# Editing a minibinder against a Plantibacter transglutaminase-like domain-containing protein

The target was a transglutaminase-like domain-containing protein from Plantibacter.

Target sequence: MQRTLTASLDLRVHDRADLIFSIAVAGGTPLASERLQVRSSDGPCAVTEILGPDDTRLHRVIAEPGRLQVDYEAVVVGQAVPRAVDPLETVTALRPSRYCESDALFSLARSELGYLLEHRRLHEDGTVSGGLQILPWVAAWVGRHLSYVSGSTTVSDSAVSTLAAGQGVCRDFAHLTIAMLRALDIPARYAAVYAPGLVPMDFHAVAEGFVDGAWHVVDATGLAPRQSLVRIATGRDAADVAWLSNHHGNVTVEDMRIDALIDVLPTDDPAQPVVLA

Starting minibinder: GREERRERKRKELLELVDELKDLVAELSGEDKEEAEEILEEIEEEAIDKALDEGDYDPLITEHFLLSQKFKTNPQYDKVIEVIKKILAVAVSDD

Modelled complex:
């Protein structure tokens, strides 16, 4: 399985700005090749790599006013090998967050999906058995309650506002999925991904639920096969996973082109578990 | 005893599965054929794994697959209500 991933960003920097990019594939991804270039009208820019939690790689550029072109390219061959999971990751993933108000949705989640939890067991050693088969039910619930409507939401919308509106984009589907999972005591996190097979092509966002010692993909949109996805970054919700943030100066995105190609597009069976390790 | 209770529970589950069979009979084409195969798996294996081995995963998975045959069907909510009863009976204290 070979995936070819590109991101091409054309930016206008209005003031000197501290730019943080999250577009490179996560650490541990089996790379045949990778290249990140940032260029201004004055030539190549210095890029500082910052290692974030959970194998996230950030790239920082202090940009001067003018045009800035960012080009990222990666060829991925095979699947990553699973790594040991830090317990802090799972603790953090049980808590409500800015866009995933699992506390506000606790009663709803238990009323709608709590019947699926009765077979789960917390053991004396702290491990939890059962629940892997719950993940497709949550995805189906979210997919039944939301319509995918491009342009329907803003970055300030949350799981609660999305549920009330009944529509959103991949970010909103992921946030509601995460909030519902956390309300069911399933650790859940937001994952930004490249998504071979997504139409129209863009950055994609999914939930991951922690069951049986692994993070499993939960994508209520059904818009790309889960097996094709390549992780960029993970976090509590979208607040941790912006592909670009700018500080101290204003920036305009003039153009953005994302491509993700796979040699053979897999068939996705929603009942089968998927891990992006 | 416990074996008598388990056998009553098995009978109750099969009666609830009969309600699902009635709903599946209203489907057509490949969805109906696939739903009938799922019901057969529930009756022949998934119930017994839950009752005899305490392994509820096949029962939950097969009912998920069944529910998805109804995802655009007006009877979806009724299918979910029967599935809730089945899962509640299967996990009840025994």
């Amino acid at each position: 399985m070979q995936r070819t991933l590109t991101a091409s960003l054309d930016l206008r920097v209005h003031d000197r700005a501290d730019l943080i990019f999250s577009i490179a594939v996560a650490g541990g991804t089996p790379l045949a090749s990778e290249r990140l270039q940032v260029r201004s009208s004055d030539g190549p820019c210095a890029v500082t790599e910052i290692l974030g939690p959970d194998d996230t790689r950030l790239h920082r550029v202090i940009a001067e006013p003018g045009r800035l072109q960012v080009d990222y390219e990666a060829v991925v061959v095979g699947q990553a090998v699973p790594r040991a999971v830090d317990p802090l990751e799972t603790v953090t993933a049980l808590r409500p967050s800015r866009y995933c108000e699992s506390d506000a949705l606790f009663s709803l989640a238990r009323s709608e999906l709590g019947y699926l939890l009765e077979h789960r067991r917390l053991h004396e050693d702290g491990t939890v058995s059962g629940g892997l088969q719950i993940l497709p039910w949550v995805a189906a619930w979210v997919g039944r309650h939301l319509s995918y409507v491009s342009g329907s939401t803003t970055v300030s919308d949350s799981a609660v506002s999305t549920l009330a509106a009944g529509q959103g984009v991949c970010r909103d589907f992921a946030h509601l999925t995460i909030a519902m999972l956390r309300a069911l005591d399933i650790p859940a996190r937001y994952a930004a991904v490249y998504a071979p097979g997504l139409v129209p092509m863009d950055f994609h966002a999914v939930a991951e639920g922690f069951v049986d010692g692994a993070w499993h993909v939960v994508d209520a949109t059904g818009l790309a096969p889960r097996q094709s996805l390549v992780r960029i970054a993970t976090g509590r919700d979208a607040a941790d996973v912006a592909w670009l943030s700018n500080h101290h100066g204003n920036v305009t995105v003039e153009d953005m082109r994302i491509d993700a190609l796979i040699d053979v597009l897999p068939t996705d069976d929603p009942a089968q578990p998927v891990v992006l390790a | 005893g416990r074996e008598e209770r388990r056998e009553r529970k098995r009978k109750e589950l099969l009666e609830l599965v009969d309600e699902l069979k009635d709903l599946v009979a209203e489907l057509s084409g490949e969805d109906k054929e696939e739903a009938e195969e799922i019901l057969e798996e529930i009756e022949e294996e998934a119930i017994d794994k839950a009752l005899d081995e305490g392994d509820y995963d096949p029962l939950i998975t097969e009912h998920f697959l069944l529910s998805q045959k109804f995802k655009t069907n007006p009877q979806y909510d009724k299918v979910i209500e029967v599935i809730k009863k089945i899962l509640a009976v299967a996990v009840s204290d025994d």

All structures and changes in binding described here were computed, and none was measured.

## A35G and K71S

Together, A35G and K71S were predicted to be very harmful relative to the starting design. The binder's Ala35, in helix 2, had no steady contact with the target, whereas its loop residue Lys71 made a backbone hydrogen bond with the target's Arg144. The edited binder could not be placed reliably. Glycine might have loosened the helix, or serine might have altered the loop, but this design could not separate the two.

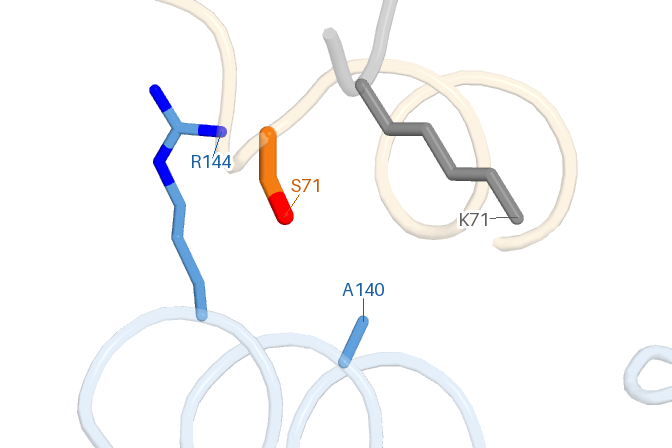
K71S laid onto the earlier pose near the target's Ala140 and Arg144, with the old side chain gray, the new one orange and target residues blue. Dashes in these pictures mark polar contacts in a single prediction; a bond that most other predictions lack is treated as absent in the text.

## K71S

K71S alone was also predicted to do great harm. Again no trustworthy pose emerged, so the serine was damaging even without the glycine. Although the original hydrogen bond to the target's Arg144 involved backbone, the lysine side chain may have helped the loop adopt the shape that bond required.

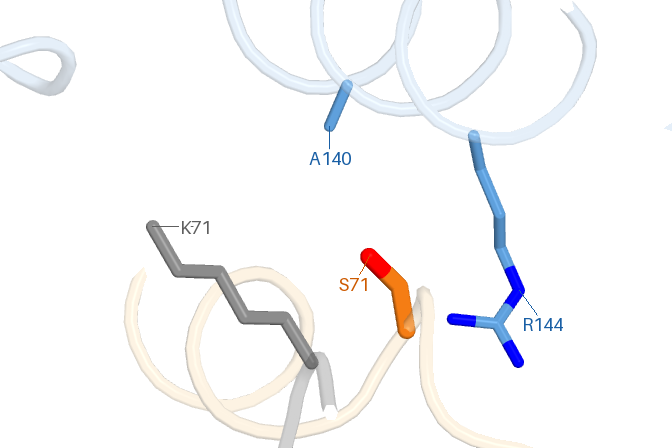
K71S superimposed on the earlier pose, beside the target's Ala140 and Arg144.

## H63W

The prediction for H63W was harmful. In binder helix 3, His63 only grazed the target's Trp137, and tryptophan packed against it. The added contact brought no benefit, perhaps because a second bulky indole was hard to accommodate there.

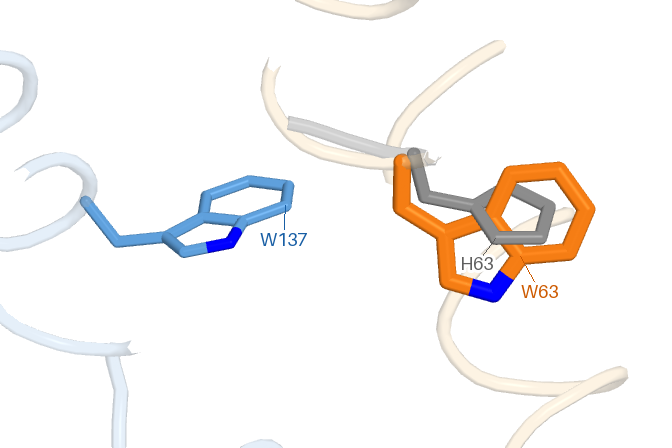
H63W beside the target's Trp137.

## Y56F

Y56F, also in helix 3, was predicted to be harmful. Both rings rested against the target's His119, so the contacts did not explain why removing the hydroxyl mattered. The starting design remained the running best.

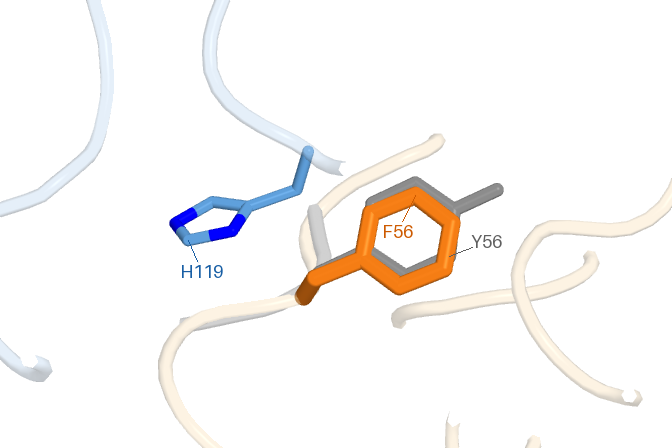
Y56F with the target's His119.

## P58L and H63L

Combining P58L and H63L was predicted to be helpful, and both edits were carried forward. Binder position 58 had no steady target contact before or after, and Leu63 brushed the target's Trp137 as lightly as histidine had. Elsewhere, the binder's Ile60 gained packing against Trp137 while its Ile80 lost it, and its Val91 reached the target's His119.

Leucine favors helices, so either replacement could have steadied helix 3, and Leu63 may also have made a better nonpolar neighbor for the indole. Neither edit was tested alone, so the credit belonged to the pair.

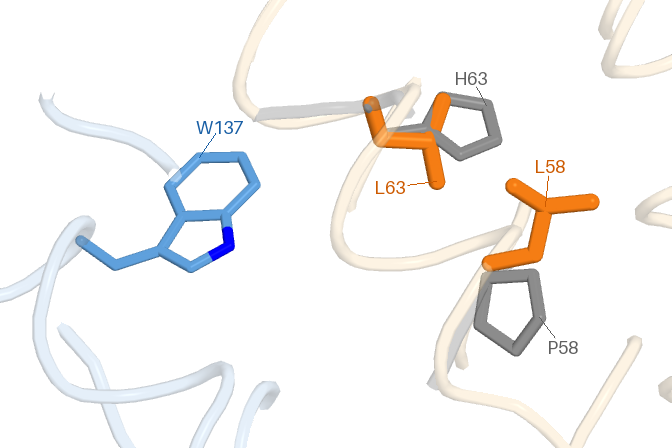
H63L and P58L, shown with the target's Trp137.

## F64Y and V91A

Against the new running best, F64Y with V91A was predicted to be harmful. Phe64, in binder helix 3, lay against the target's Pro136, Trp137, Ala140 and Ala271, and tyrosine kept all but Ala140. In helix 4, shortening Val91 to alanine preserved contact with the target's Glu118 but lost His119.

The binder's Leu65 also left Ala271, its Ile60 exchanged packing on Trp137 for a backbone hydrogen bond, and its Ile80 returned to that tryptophan. A hydroxyl on a nonpolar patch could have been costly, as could the smaller side chain at 91.

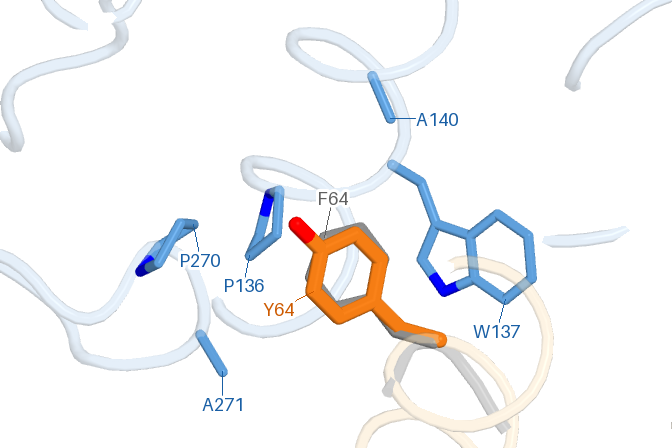
F64Y among the target's Pro136, Trp137, Ala140, Pro270 and Ala271.

## A50I and L63Y

Substantial harm was predicted for A50I with L63Y. Binder position 50, in helix 2, still made no steady target contact, and Tyr63, like leucine, only skimmed the target's Trp137. The binder's Ile80 gained contact with Trp137, but its Phe64 lost the target's Ala140 and its Val91 lost His119. A large aromatic at 63 may have fitted poorly, as H63W had suggested, though isoleucine could equally have disturbed the binder's own packing.

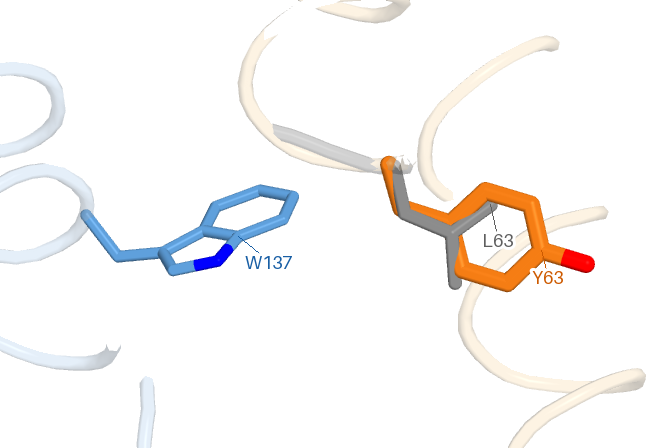
L63Y next to the target's Trp137.

## D57Q and F64I

The design carrying D57Q and F64I was predicted to suffer great harm. In the running best, Asp57 of helix 3 packed against the target's Gln133, and Phe64 covered the patch around the target's Pro136 and Trp137. With both replaced, the binder had no reliable placement. Losing either the negative charge or the flat ring, which branched isoleucine cannot mimic, might have been responsible.

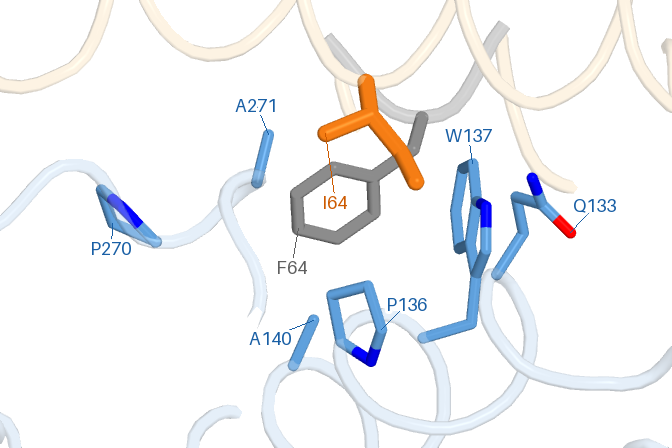
F64I with the target's Gln133, Pro136, Trp137, Ala140, Pro270 and Ala271.

## Y76F

Y76F was predicted to be harmless, but offered no gain and was not kept. At this position in binder helix 4, phenylalanine lay against the target's Arg144 as tyrosine had. Aromatic faces pair well with arginine's flat, positive guanidinium group, and the hydroxyl appeared dispensable.

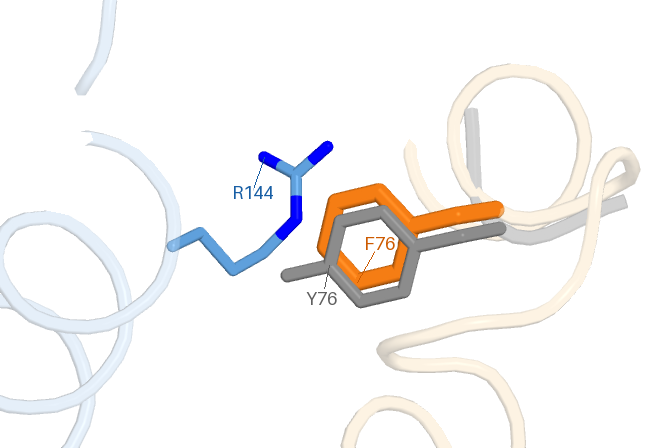
Y76F beside the target's Arg144.

## D57N

D57N was predicted to be very harmful. The binder's Asn57 still touched the target's Gln133, although its Ile60 no longer packed against the target's Trp137. Because asparagine is nearly the same size as aspartate, the result pointed to the carboxylate's charge or hydrogen-bonding pattern. No salt bridge to the target was evident, however, so its exact role stayed uncertain.

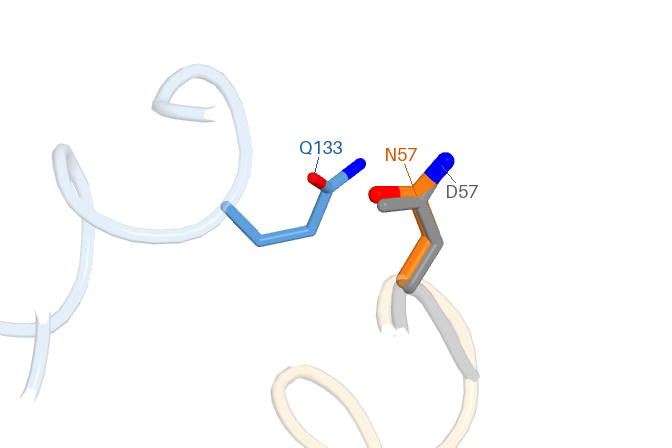
D57N with the target's Gln133.

## Y56V

The predicted effect of Y56V was neutral, and the running best kept its tyrosine. Valine maintained contact with the target's His119, while the binder's Val91 lost its own contact with that histidine. A ring therefore seemed unnecessary at 56, though the contacts did not reveal why valine was tolerated and phenylalanine was not.

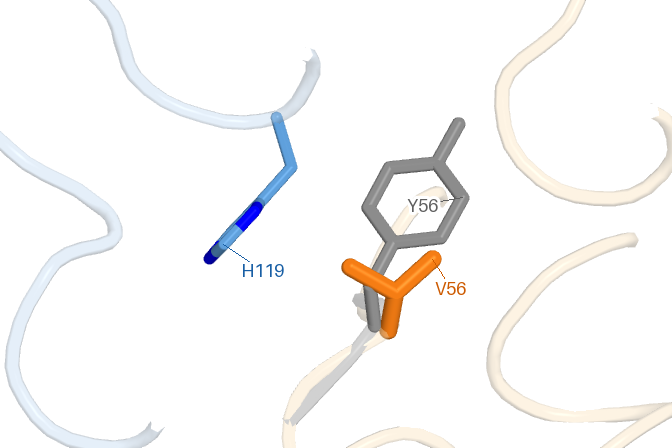
Y56V next to the target's His119.

## Y76W and V91K

Pairing Y76W with V91K was predicted to be strongly harmful. The binder's Trp76 remained against the target's Arg144. Its Lys91 packed against the target's Glu118 and formed a salt bridge with it, but gave up valine's contact with His119. Exposed salt bridges often gain little over interactions with water, and this one did not rescue the design. The cost could have come from the lysine, the larger ring at 76, or both.

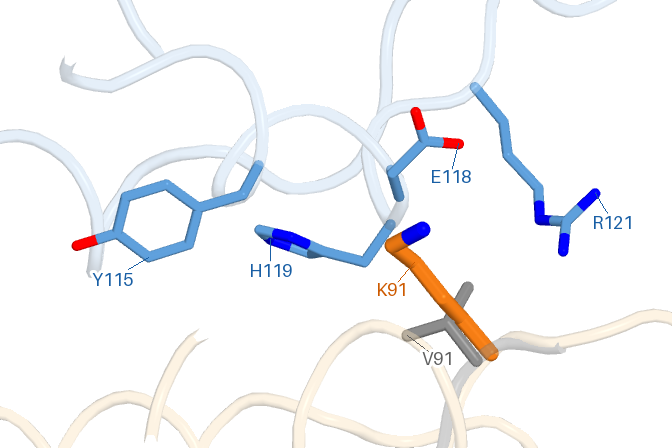
V91K near the target's Tyr115, Glu118, His119 and Arg121.

## Y76R

For Y76R, the predicted harm was large. The binder's new arginine still packed against the target's Arg144, but brought two positive charges close together. Repulsion in place of an aromatic contact was the likely explanation.

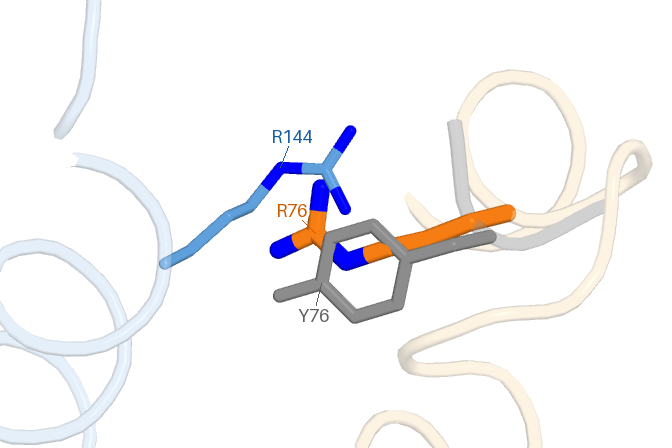
Y76R beside the target's Arg144.

## F64S and K71Y

F64S and K71Y together were predicted to be very harmful, and no dependable pose was found. Serine removed the binder's ring from the nonpolar patch around the target's Trp137, while tyrosine replaced the loop lysine that had bonded with the target's Arg144. Either could have sufficed, particularly as position 71 had already been sensitive on its own.

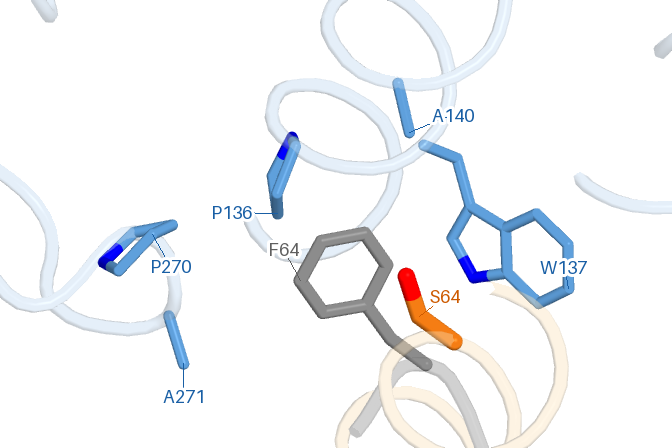
F64S with the target's Pro136, Trp137, Ala140, Pro270 and Ala271.

## I83G

I83G was predicted to be helpful and joined the running best. Ile83, in binder helix 4, had packed against the target's Trp137, whereas glycine made no steady target contact. The binder's Leu63 and Ile80 now both packed against that tryptophan, and its Ile60 traded packing there for a backbone hydrogen bond. Ile60 also lost the target's His119, and Phe64 lost the target's Ala140.

Glycine usually costs a helix some stability. Here, removing the branched side chain may have let the neighboring residues settle around the indole well enough to outweigh that cost.

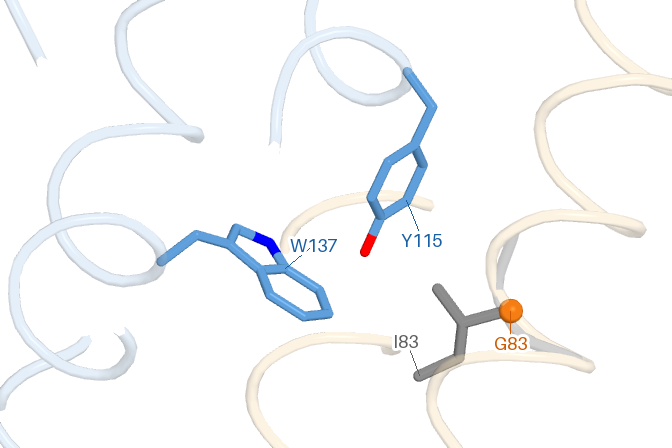
I83G near the target's Tyr115 and Trp137.

## I60F

On that background, I60F was predicted to be harmful. Phenylalanine in binder helix 3 kept isoleucine's packing against the target's Gln133 and its backbone hydrogen bond with Trp137, and also reached Leu116 and His119. Meanwhile, the binder's Ser67 and Ile80 both came away from Trp137. The larger ring seemed to gain its contacts at the expense of more valuable ones around the tryptophan.

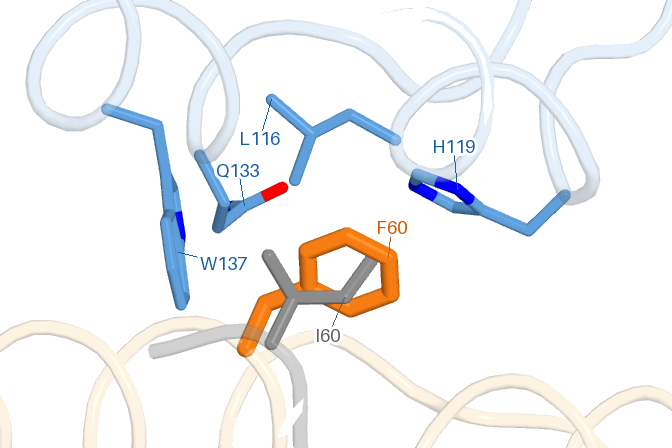
I60F among the target's Leu116, His119, Gln133 and Trp137.

## L63M and Y76D

L63M with Y76D was predicted to do considerable harm. The binder's Met63 packed against the target's Trp137 as leucine had, but its Asp76 scarcely reached the target's Arg144. The binder also lost the backbone hydrogen bond from Lys71 to Arg144 and the packing of Ile80 against Trp137. Despite its complementary charge, aspartate was probably too short to replace the ring, although a contribution from methionine could not be excluded.

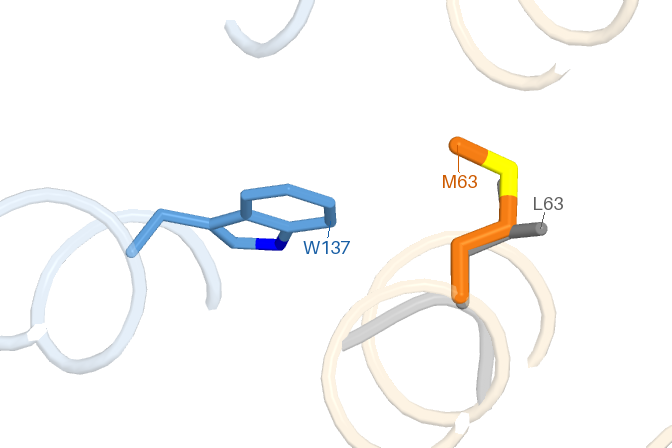
L63M beside the target's Trp137.

## The final design and what the target favored

The best design overall carried P58L, H63L and I83G. It was predicted to bind far better than the starting design, with a confidently modelled interface.

Final minibinder: GREERRERKRKELLELVDELKDLVAELSGEDKEEAEEILEEIEEEAIDKALDEGDYDLLITELFLLSQKFKTNPQYDKVIEVGKKILAVAVSDD

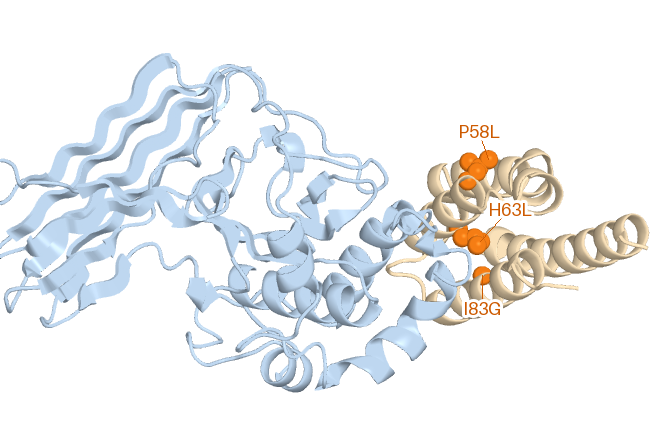
The whole final complex, with the target pale blue, the binder pale orange and the side chains that differ from the start as orange spheres.

The predictions favored a binder that surrounded the target's Trp137 without crowding it. Binder residues Leu63, Phe64, Ser67 and Ile80 supplied the packing, Ile60 added a backbone hydrogen bond, and Gly83 apparently left room. Moderate aliphatic side chains fared better than large aromatics at 60 and 63. Phe64 also covered the target's Pro136, Pro270 and Ala271, and every design that replaced it fared worse, though always with a second edit present.

Near the target's Arg144, the predictions favored Lys71 in the binder's loop and tyrosine or phenylalanine at 76. Near the target's Gln133, they strongly preferred aspartate to asparagine at 57. Tyrosine or valine at 56 suited the target's His119, while the binder's Val91 met Glu118 and its unedited Lys84 and Leu87 met Tyr115. The predictions argued against a positive charge facing Arg144, and against adding a contact or salt bridge at the expense of existing packing.